# Computed Nanobody Designs Against CyaY: A Residue-by-Residue Account

The target was CyaY from Burkholderiaceae, the bacterial relative of frataxin, an iron-binding protein linked to iron-sulfur cluster assembly.

Target sequence: MTETEFLQQVKVLFDAIGEHIEAKEADLDVLAHGAVLEIENDDGQKVIVNQQASMNEVWLASREGGYHFKFADGTWVNTRDGADFWVYLERALALLTA

The binder was a nanobody, numbered here sequentially along the chain.

Starting design: QVQLQESGGGLVAAGGSLRLSCAASGNISDLVLMGWYRQAPGKERELVASIWNDDYTYYADSVKGRFTISRDNAKNTVYLAMASLKPEDTAVYYCAAAGLESLTGEISDPRSWAYWGQGTQVTVSS

This is the structural model for those sequences.
């Protein structure tokens, strides 16, 4: 995967995350800038989605931990267990809406 | 405020081993990532290894298979076990840490890390 292909897939992912959060109509704010997408609730708690272009990875971080994803076969999958990025994102978002 | 204290540096012959320690104190509950950078004379700091609070690890290609990062949560301490040391590993080694809110760029960029130790010298003689 070239760096250009990686960055394009990250853009697709970040746009999809923003649309997903907006569609939920949850009380969550999304701020994207550069390599980082921040998702924040009214209490200031955050979930961070961060691209790591030097490793061709996307990282998801929350107060419970960090998770790392690579793009394979049209989807973002966890580098340790192969699970879908969106499963991990929903678990992290639940920390913000609970 | 987070304080980081490195120890374990020194002089070692090529092929030898050292273990660095970094003890964290202060408001450490918000830390999600700790790691080691090194800086050789006249060079920029470079990321050597990192460990997340869920024990996910990263290593620079130049140290893979020779260095191991680990942590002891009871002591709030991160270790870098360095084996098969080469003269090219000679540098000041810095412990660094980041909270969730300070992760604003790539971890290979030193500006992405909020807290730094003072550094410990590792010298590998030929």
């Amino acid at each position: 995967m070239t760096e250009t292909e990686f960055l394009q897939q990250v853009k697709v992912l970040f746009d999809a995350i923003g649309e997903h959060i907006e569609a939920k109509e949850a009380d969550l704010d999304v701020l994207a800038h550069g390599a980082v997408l921040e998702i924040e609730n009214d209490d200031g708690q955050k979930v961070i989605v961060n691209q790591q272009a030097s490793m061709n990875e996307v990282w998801l971080a929350s107060r419970e931990g960090g998770y790392h994803f690579k793009f394979a076969d049209g989807t973002w999958v966890n580098t340790r267990d192969g699970a879908d990025f969106w499963v991990y994102l929903e678990r992290a978002l639940a920390l913000l809406t609970a | 405020q987070v304080q980081l204290q490195e120890s374990g540096g020194g002089l070692v012959a090529a092929g030898g081993s050292l273990r660095l320690s970094c003890a964290a104190s202060g408001n450490i509950s918000d830390l999600v990532l700790m790691g080691w950078y090194r800086q050789a004379p006249g060079k920029e700091r470079e990321l050597v290894a990192s460990i997340w609070n869920d024990d996910y690890t990263y290593y620079a290609d130049s140290v893979k298979g020779r260095f191991t990062i680990s942590r002891d949560n009871a002591k709030n301490t991160v270790y870098l076990a360095m084996a098969s040391l080469k003269p090219e590993d000679t540098a000041v080694y810095y412990c660094a840490a980041a909270g969730l809110e300070s992760l604003t760029g790539e971890i290979s960029d030193p500006r992405s890390w909020a807290y730094w130790g003072q550094g410990t010298q590792v010298t590998v003689s030929s």

Every structure and every binding effect described below was predicted from computed models; nothing was measured.

The starting nanobody sat on a strand-rich face of CyaY, with target Trp59 near the middle. From CDR2, binder Trp52 lay against target Trp59, Gly66 and His68 and hydrogen-bonded to His68. Tyr56 hydrogen-bonded to target Glu57 and touched His68, while Tyr58 met Met55. From CDR3, Leu100 covered target Ile48, Ala61 and Ser62. Gly105 and Ile107 made backbone hydrogen bonds to the strand at Asn50 and Gln52, and Glu106 reached Ala53 and Ser54. Each substitution below was made on the best design so far, called the reference.

## 1. Tyr56Arg

This design replaced the CDR2 tyrosine at position 56 with arginine. Per the model, binding moved downward relative to the reference, so the starting design stayed in place. Tyr56 had hydrogen-bonded to target Glu57 and rested on His68. The arginine could not be placed with confidence, so its own contacts cannot be read. A likely reason for the loss is that arginine, though able to hydrogen-bond, has no aromatic ring to set against His68.

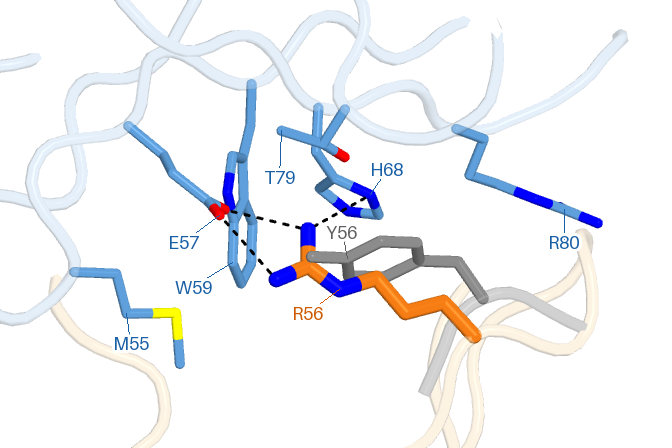
Close-up of Tyr56Arg, with the old side chain in gray, the new one in orange and target residues, including Glu57 and His68, in blue. Here and below, any dashes link polar atoms that lie close in one sampled model; the discussion ignores those that don't recur across predictions.

## 2. Trp52Thr

Here the large CDR2 tryptophan at position 52 became threonine. The predicted effect on target engagement was an improvement over the reference, and Trp52Thr was carried forward. The old side chain had covered target Trp59, Gly66 and His68, with a hydrogen bond to His68; Thr52 kept only the contact with Trp59. Around it, binder Leu33 now reached Trp59 and Tyr56 gained a hydrogen bond to Thr79, while Ile107 let go of Met55. Perhaps the smaller side chain gave its neighbors room to settle against the target.

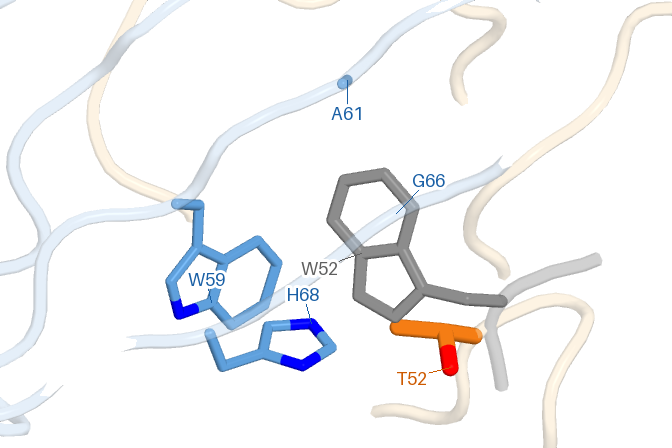
Close-up of Trp52Thr, drawn with target residues Trp59, Ala61, Gly66 and His68.

## 3. Glu106Tyr

This substitution put tyrosine in place of the CDR3 glutamate at position 106. It made predicted binding weaker, and the reference did not change. In the reference, the Glu106 side chain hydrogen-bonded to target Gln51 and to the backbone of Ala53, and lay along Gln51, Gln52 and Ala53. The tyrosine had no reliable position in the model. Glutamate's negative charge and strong hydrogen-bonding ability probably suited this polar stretch better than a bulky ring.

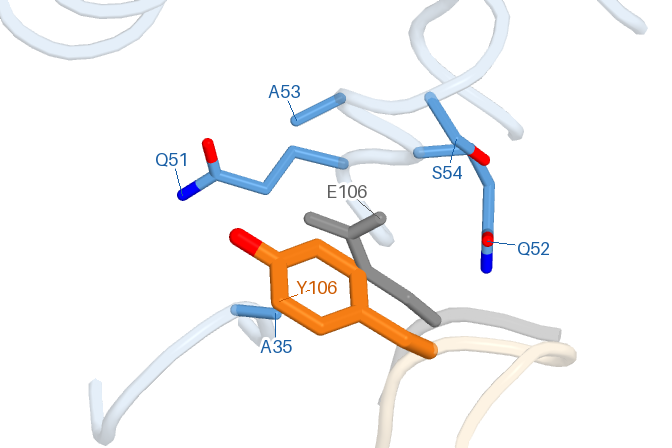
Close-up of Glu106Tyr, drawn with target residues Ala35, Gln51, Gln52, Ala53 and Ser54.

## 4. Tyr56Gly

Position 56 was now cut back to glycine. Per the model, binding moved downward relative to the reference, which was kept. By this stage Tyr56 hydrogen-bonded to both Glu57 and Thr79 of the target and also lay against His68 and Arg80. Glycine has no side chain with which to replace any of that, which is probably enough to account for the loss, although the model was unsure of the new local arrangement.

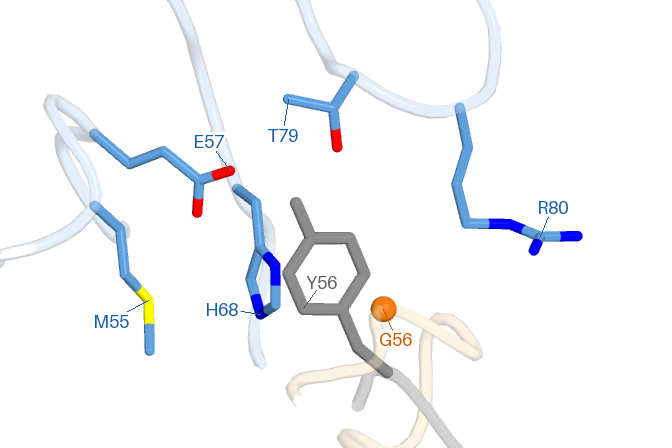
Close-up of Tyr56Gly, drawn with target residues Met55, Glu57, His68, Thr79 and Arg80.

## 5. Leu100Trp

In this design the CDR3 leucine at position 100 became tryptophan. The predicted effect on target engagement was an improvement over the reference, so Leu100Trp joined Trp52Thr in the new one. Leu100 had touched target Ile48, Ala61 and Ser62. Trp100 instead lay against Trp59, Ala61 and Gly66, while its neighbor Glu101 took up contact with Ile48. The gain plausibly reflects the larger aromatic surface that tryptophan offers to this largely nonpolar patch.

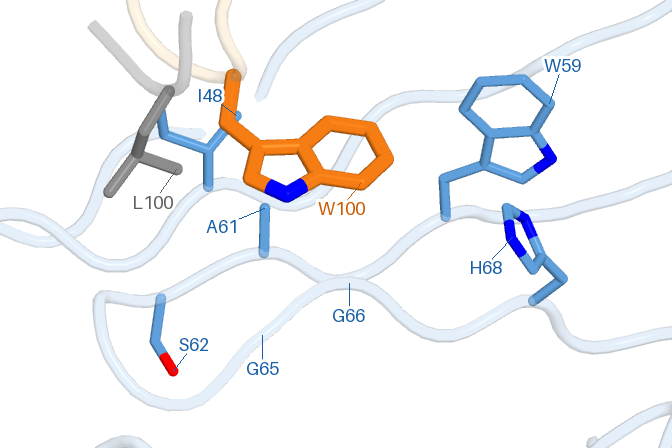
Close-up of Leu100Trp, drawn with target residues that include Ile48, Trp59, Ala61 and Gly66.

## 6. Gly105Thr

Here the CDR3 glycine at position 105 gained a threonine side chain. It made predicted binding much weaker, and the reference stood. Gly105 had contributed a backbone hydrogen bond to target Asn50. With threonine that bond was gone, leaving only marginal contact with Val36, Asn50 and Gln52. Trp100 also shifted from Trp59 and Gly66 toward Lys46, and Glu101 lost Ile48. The added bulk may have kept the loop from sitting as close to the strand.

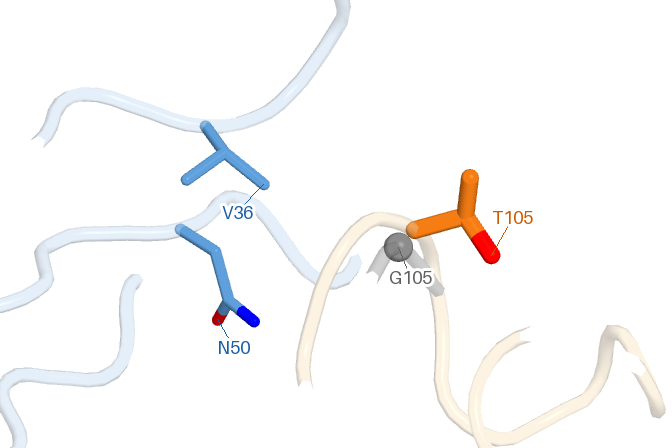
Close-up of Gly105Thr, drawn with target residues Val36 and Asn50.

## 7. Ser108Phe

This substitution exchanged a small CDR3 serine at position 108 for phenylalanine. Per the model, binding moved downward relative to the reference, which was retained. Ser108 had made only slight contact with target Ser54, whereas Phe108 covered Ser54 and Met55. Elsewhere, Tyr56 gave up its hydrogen bond to Thr79 while touching Trp59, and Trp100 left Trp59 and Gly66 for Lys46. The new hydrophobic contact apparently did not repay the rearrangement around it.

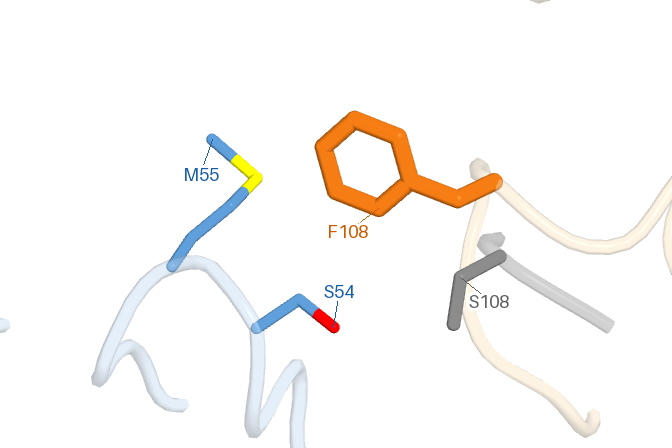
Close-up of Ser108Phe, drawn with target residues Ser54 and Met55.

## 8. Tyr56Trp

Tyrosine 56 was exchanged for the larger aromatic tryptophan. The predicted effect on target engagement was a large reduction relative to the reference, which was kept. Trp56 lay against target Met55, Trp59 and His68, but the hydrogen bonds to Glu57 and Thr79 disappeared. Leu103 gained a backbone hydrogen bond to Asn50 and contact with Trp59, while Trp100 moved off Trp59 and Gly66. An aromatic ring alone seems insufficient here; tyrosine's hydroxyl probably matters too.

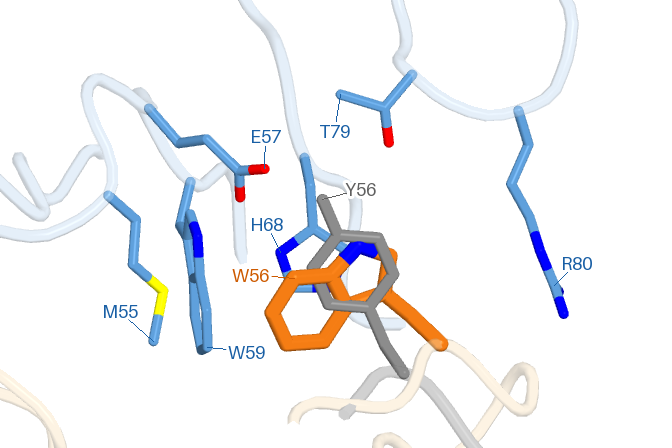
Close-up of Tyr56Trp, drawn with target residues that include Glu57, Trp59, His68 and Thr79.

## 9. Tyr56Ser

Serine at position 56 kept a hydroxyl but dropped the ring. It made predicted binding much weaker, and the reference was unchanged. Tyr56 had combined hydrogen bonds to target Glu57 and Thr79 with broad contact over His68 and Arg80. Serine's position was not modeled confidently. It is probably too small to cover the same surface, whatever its hydroxyl might do.

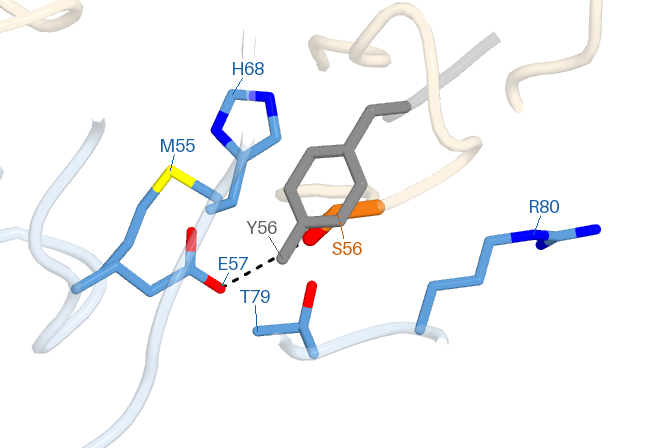
Close-up of Tyr56Ser, drawn with target residues Met55, Glu57, His68, Thr79 and Arg80.

## 10. Ile107Val

This was a subtle change, trimming the CDR3 isoleucine at position 107 to valine. Per the model, binding moved downward relative to the reference, which stayed as it was. The listed contacts were the same before and after: a backbone hydrogen bond to target Gln52, and side-chain contact with Gln52 and Trp59. They therefore do not explain the result. Valine is slightly smaller, so a little lost hydrophobic surface is possible, but that is only a guess.

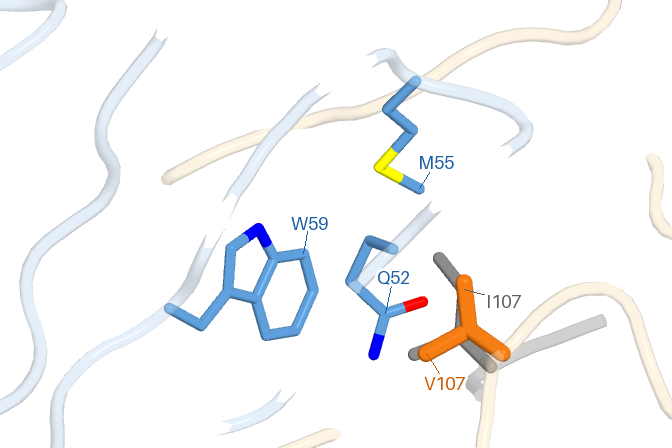
Close-up of Ile107Val, drawn with target residues Gln52, Met55 and Trp59.

## 11. Gly105Tyr

Glycine 105 was now replaced by tyrosine. The predicted effect on target engagement was a reduction relative to the reference, which was kept. Unlike threonine, tyrosine preserved the backbone hydrogen bond to target Asn50. Trp100 moved from Trp59 and Gly66 to Lys46, Ser62 and Arg63, and Glu101 lost Ile48. The contacts give no clear cause, though the bulk added at a glycine position may again have been poorly tolerated.

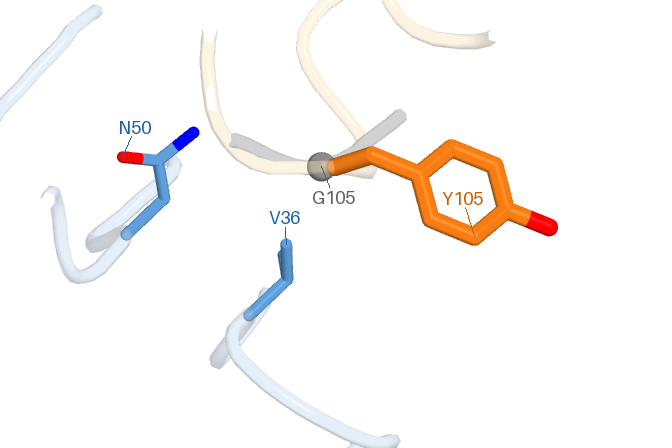
Close-up of Gly105Tyr, drawn with target residues Val36 and Asn50.

## 12. Asp55Gly

This design removed the acidic side chain at position 55 in CDR2. It made predicted binding much weaker, and the reference held. Both Asp55 and Gly55 were only marginally in contact with target Arg80, and the one listed change was Glu101 losing Ile48. Contacts alone hardly account for so large a drop. Loss of a negative charge near a positively charged arginine may have contributed.

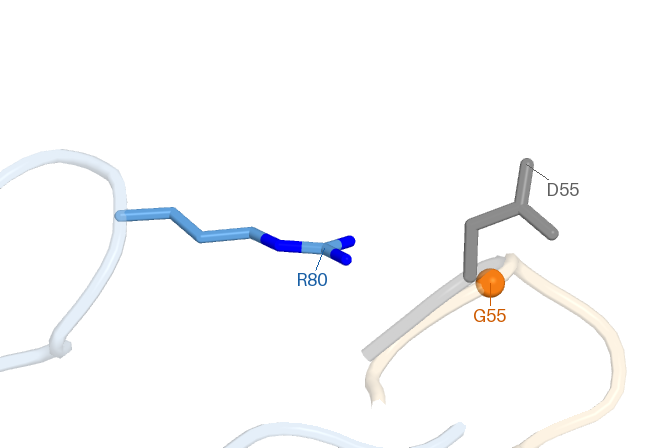
Close-up of Asp55Gly, drawn with target residue Arg80.

## 13. Asp55Ser

Serine at position 55 restored a small polar side chain, but no charge. Per the model, binding moved downward relative to the reference, which remained in place. Ser55 actually gained a backbone hydrogen bond to target Arg80, where Asp55 had made only marginal contact. That this did not help is consistent with the aspartate's negative charge being what suits the neighborhood of Arg80.

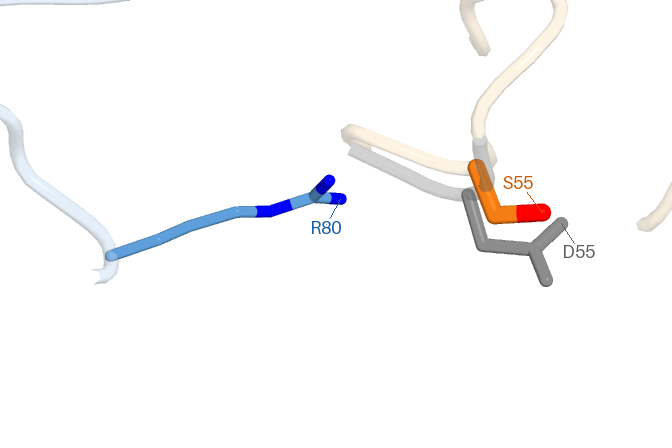
Close-up of Asp55Ser, drawn with target residue Arg80.

## 14. Ile107Thr

Isoleucine 107 became threonine, similar in shape to valine but more polar. The predicted effect on target engagement was a large reduction relative to the reference, which was kept. Ile107 had lain against target Gln52 and Trp59 and made a backbone hydrogen bond to Gln52. The threonine was not placed confidently. A polar hydroxyl is probably a poor substitute for hydrophobic surface beside Trp59.

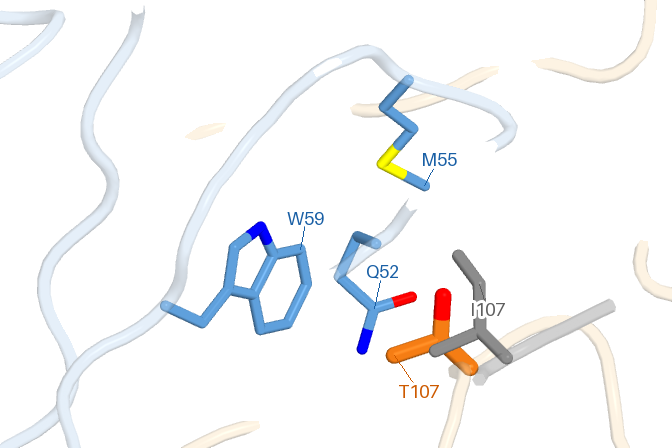
Close-up of Ile107Thr, drawn with target residues Gln52, Met55 and Trp59.

## 15. Tyr56Thr

Threonine at position 56 offered a hydroxyl and a methyl group in place of the phenol ring. It made predicted binding much weaker, and the reference was unchanged. Tyr56's hydrogen bonds to target Glu57 and Thr79, and its contact with His68 and Arg80, had no confidently modeled replacement. As with serine, the side chain is probably too short to do both jobs.

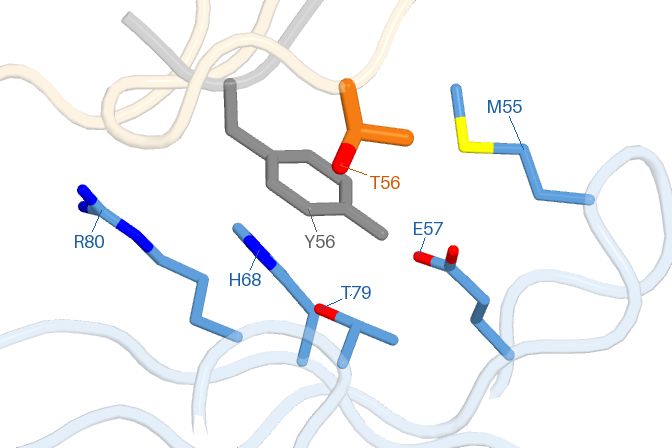
Close-up of Tyr56Thr, drawn with target residues Met55, Glu57, His68, Thr79 and Arg80.

## 16. Val32Tyr

This substitution turned to CDR1, changing valine 32 to tyrosine. Per the model, binding moved upward relative to the reference, and Val32Tyr was carried forward. Val32 had made no steady contact with the target. Tyr32 lay against Trp59 and Gly66 and hydrogen-bonded to His68, much as Trp52 had in the starting design. Trp100 moved off Trp59 and Gly66 onto Lys46, Ile48 and Ser62, and Glu101 lost Ile48. The likely benefit is a new aromatic, hydrogen-bonding side chain where there had been no contact.

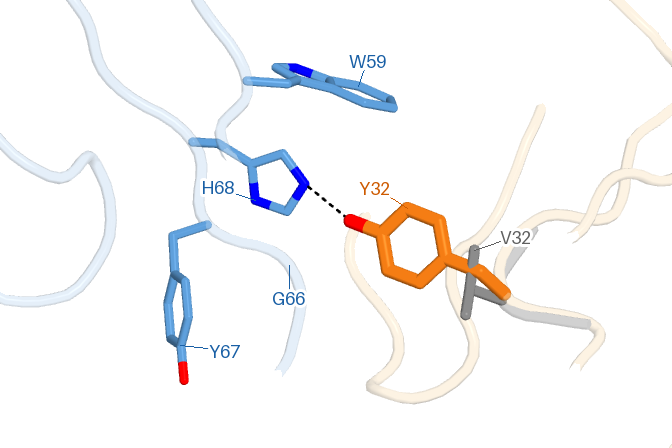
Close-up of Val32Tyr, drawn with target residues Trp59, Gly66, Tyr67 and His68.

## The final design

The best design overall carried Trp52Thr/Leu100Trp/Val32Tyr.

Final design: QVQLQESGGGLVAAGGSLRLSCAASGNISDLYLMGWYRQAPGKERELVASITNDDYTYYADSVKGRFTISRDNAKNTVYLAMASLKPEDTAVYYCAAAGWESLTGEISDPRSWAYWGQGTQVTVSS

It was predicted to bind far better than the starting design, although confidence in its modeled interface was only moderate.

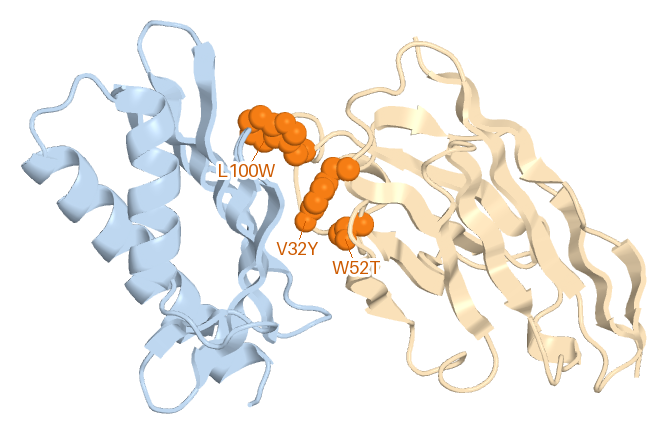
The whole final complex, with the target in pale blue, the binder in pale orange and the side chains that differ from the start as orange spheres.

## What this target wants from a binder

The predictions favor an aromatic center with polar and charged contacts around it. Around target Trp59, Gly66 and His68, they favor tyrosine at binder position 32 and a small threonine at 52. Tryptophan at 100 was preferred to leucine, and it ended up over Lys46, Ile48, Ala61, Ser62 and Arg63.

Position 56 calls for tyrosine: arginine, glycine, serine, threonine and tryptophan all lowered predicted binding, which suggests that ring and hydroxyl are needed together to serve Glu57, His68 and Thr79. Near Arg80, aspartate at 55 was favored over glycine and serine, probably for its charge. Asp54, which forms a salt bridge with Arg80 in the final model, was never varied.

Along the strand at Asn50 to Ala53, the predictions favor glycine at 105, glutamate at 106 and isoleucine at 107. Only tyrosine was tried against that glutamate, so the lesson there is narrower. What to avoid is bulk at 105, polarity or even slight trimming at 107, and a large ring at 108, where new contacts did not bring better predicted binding.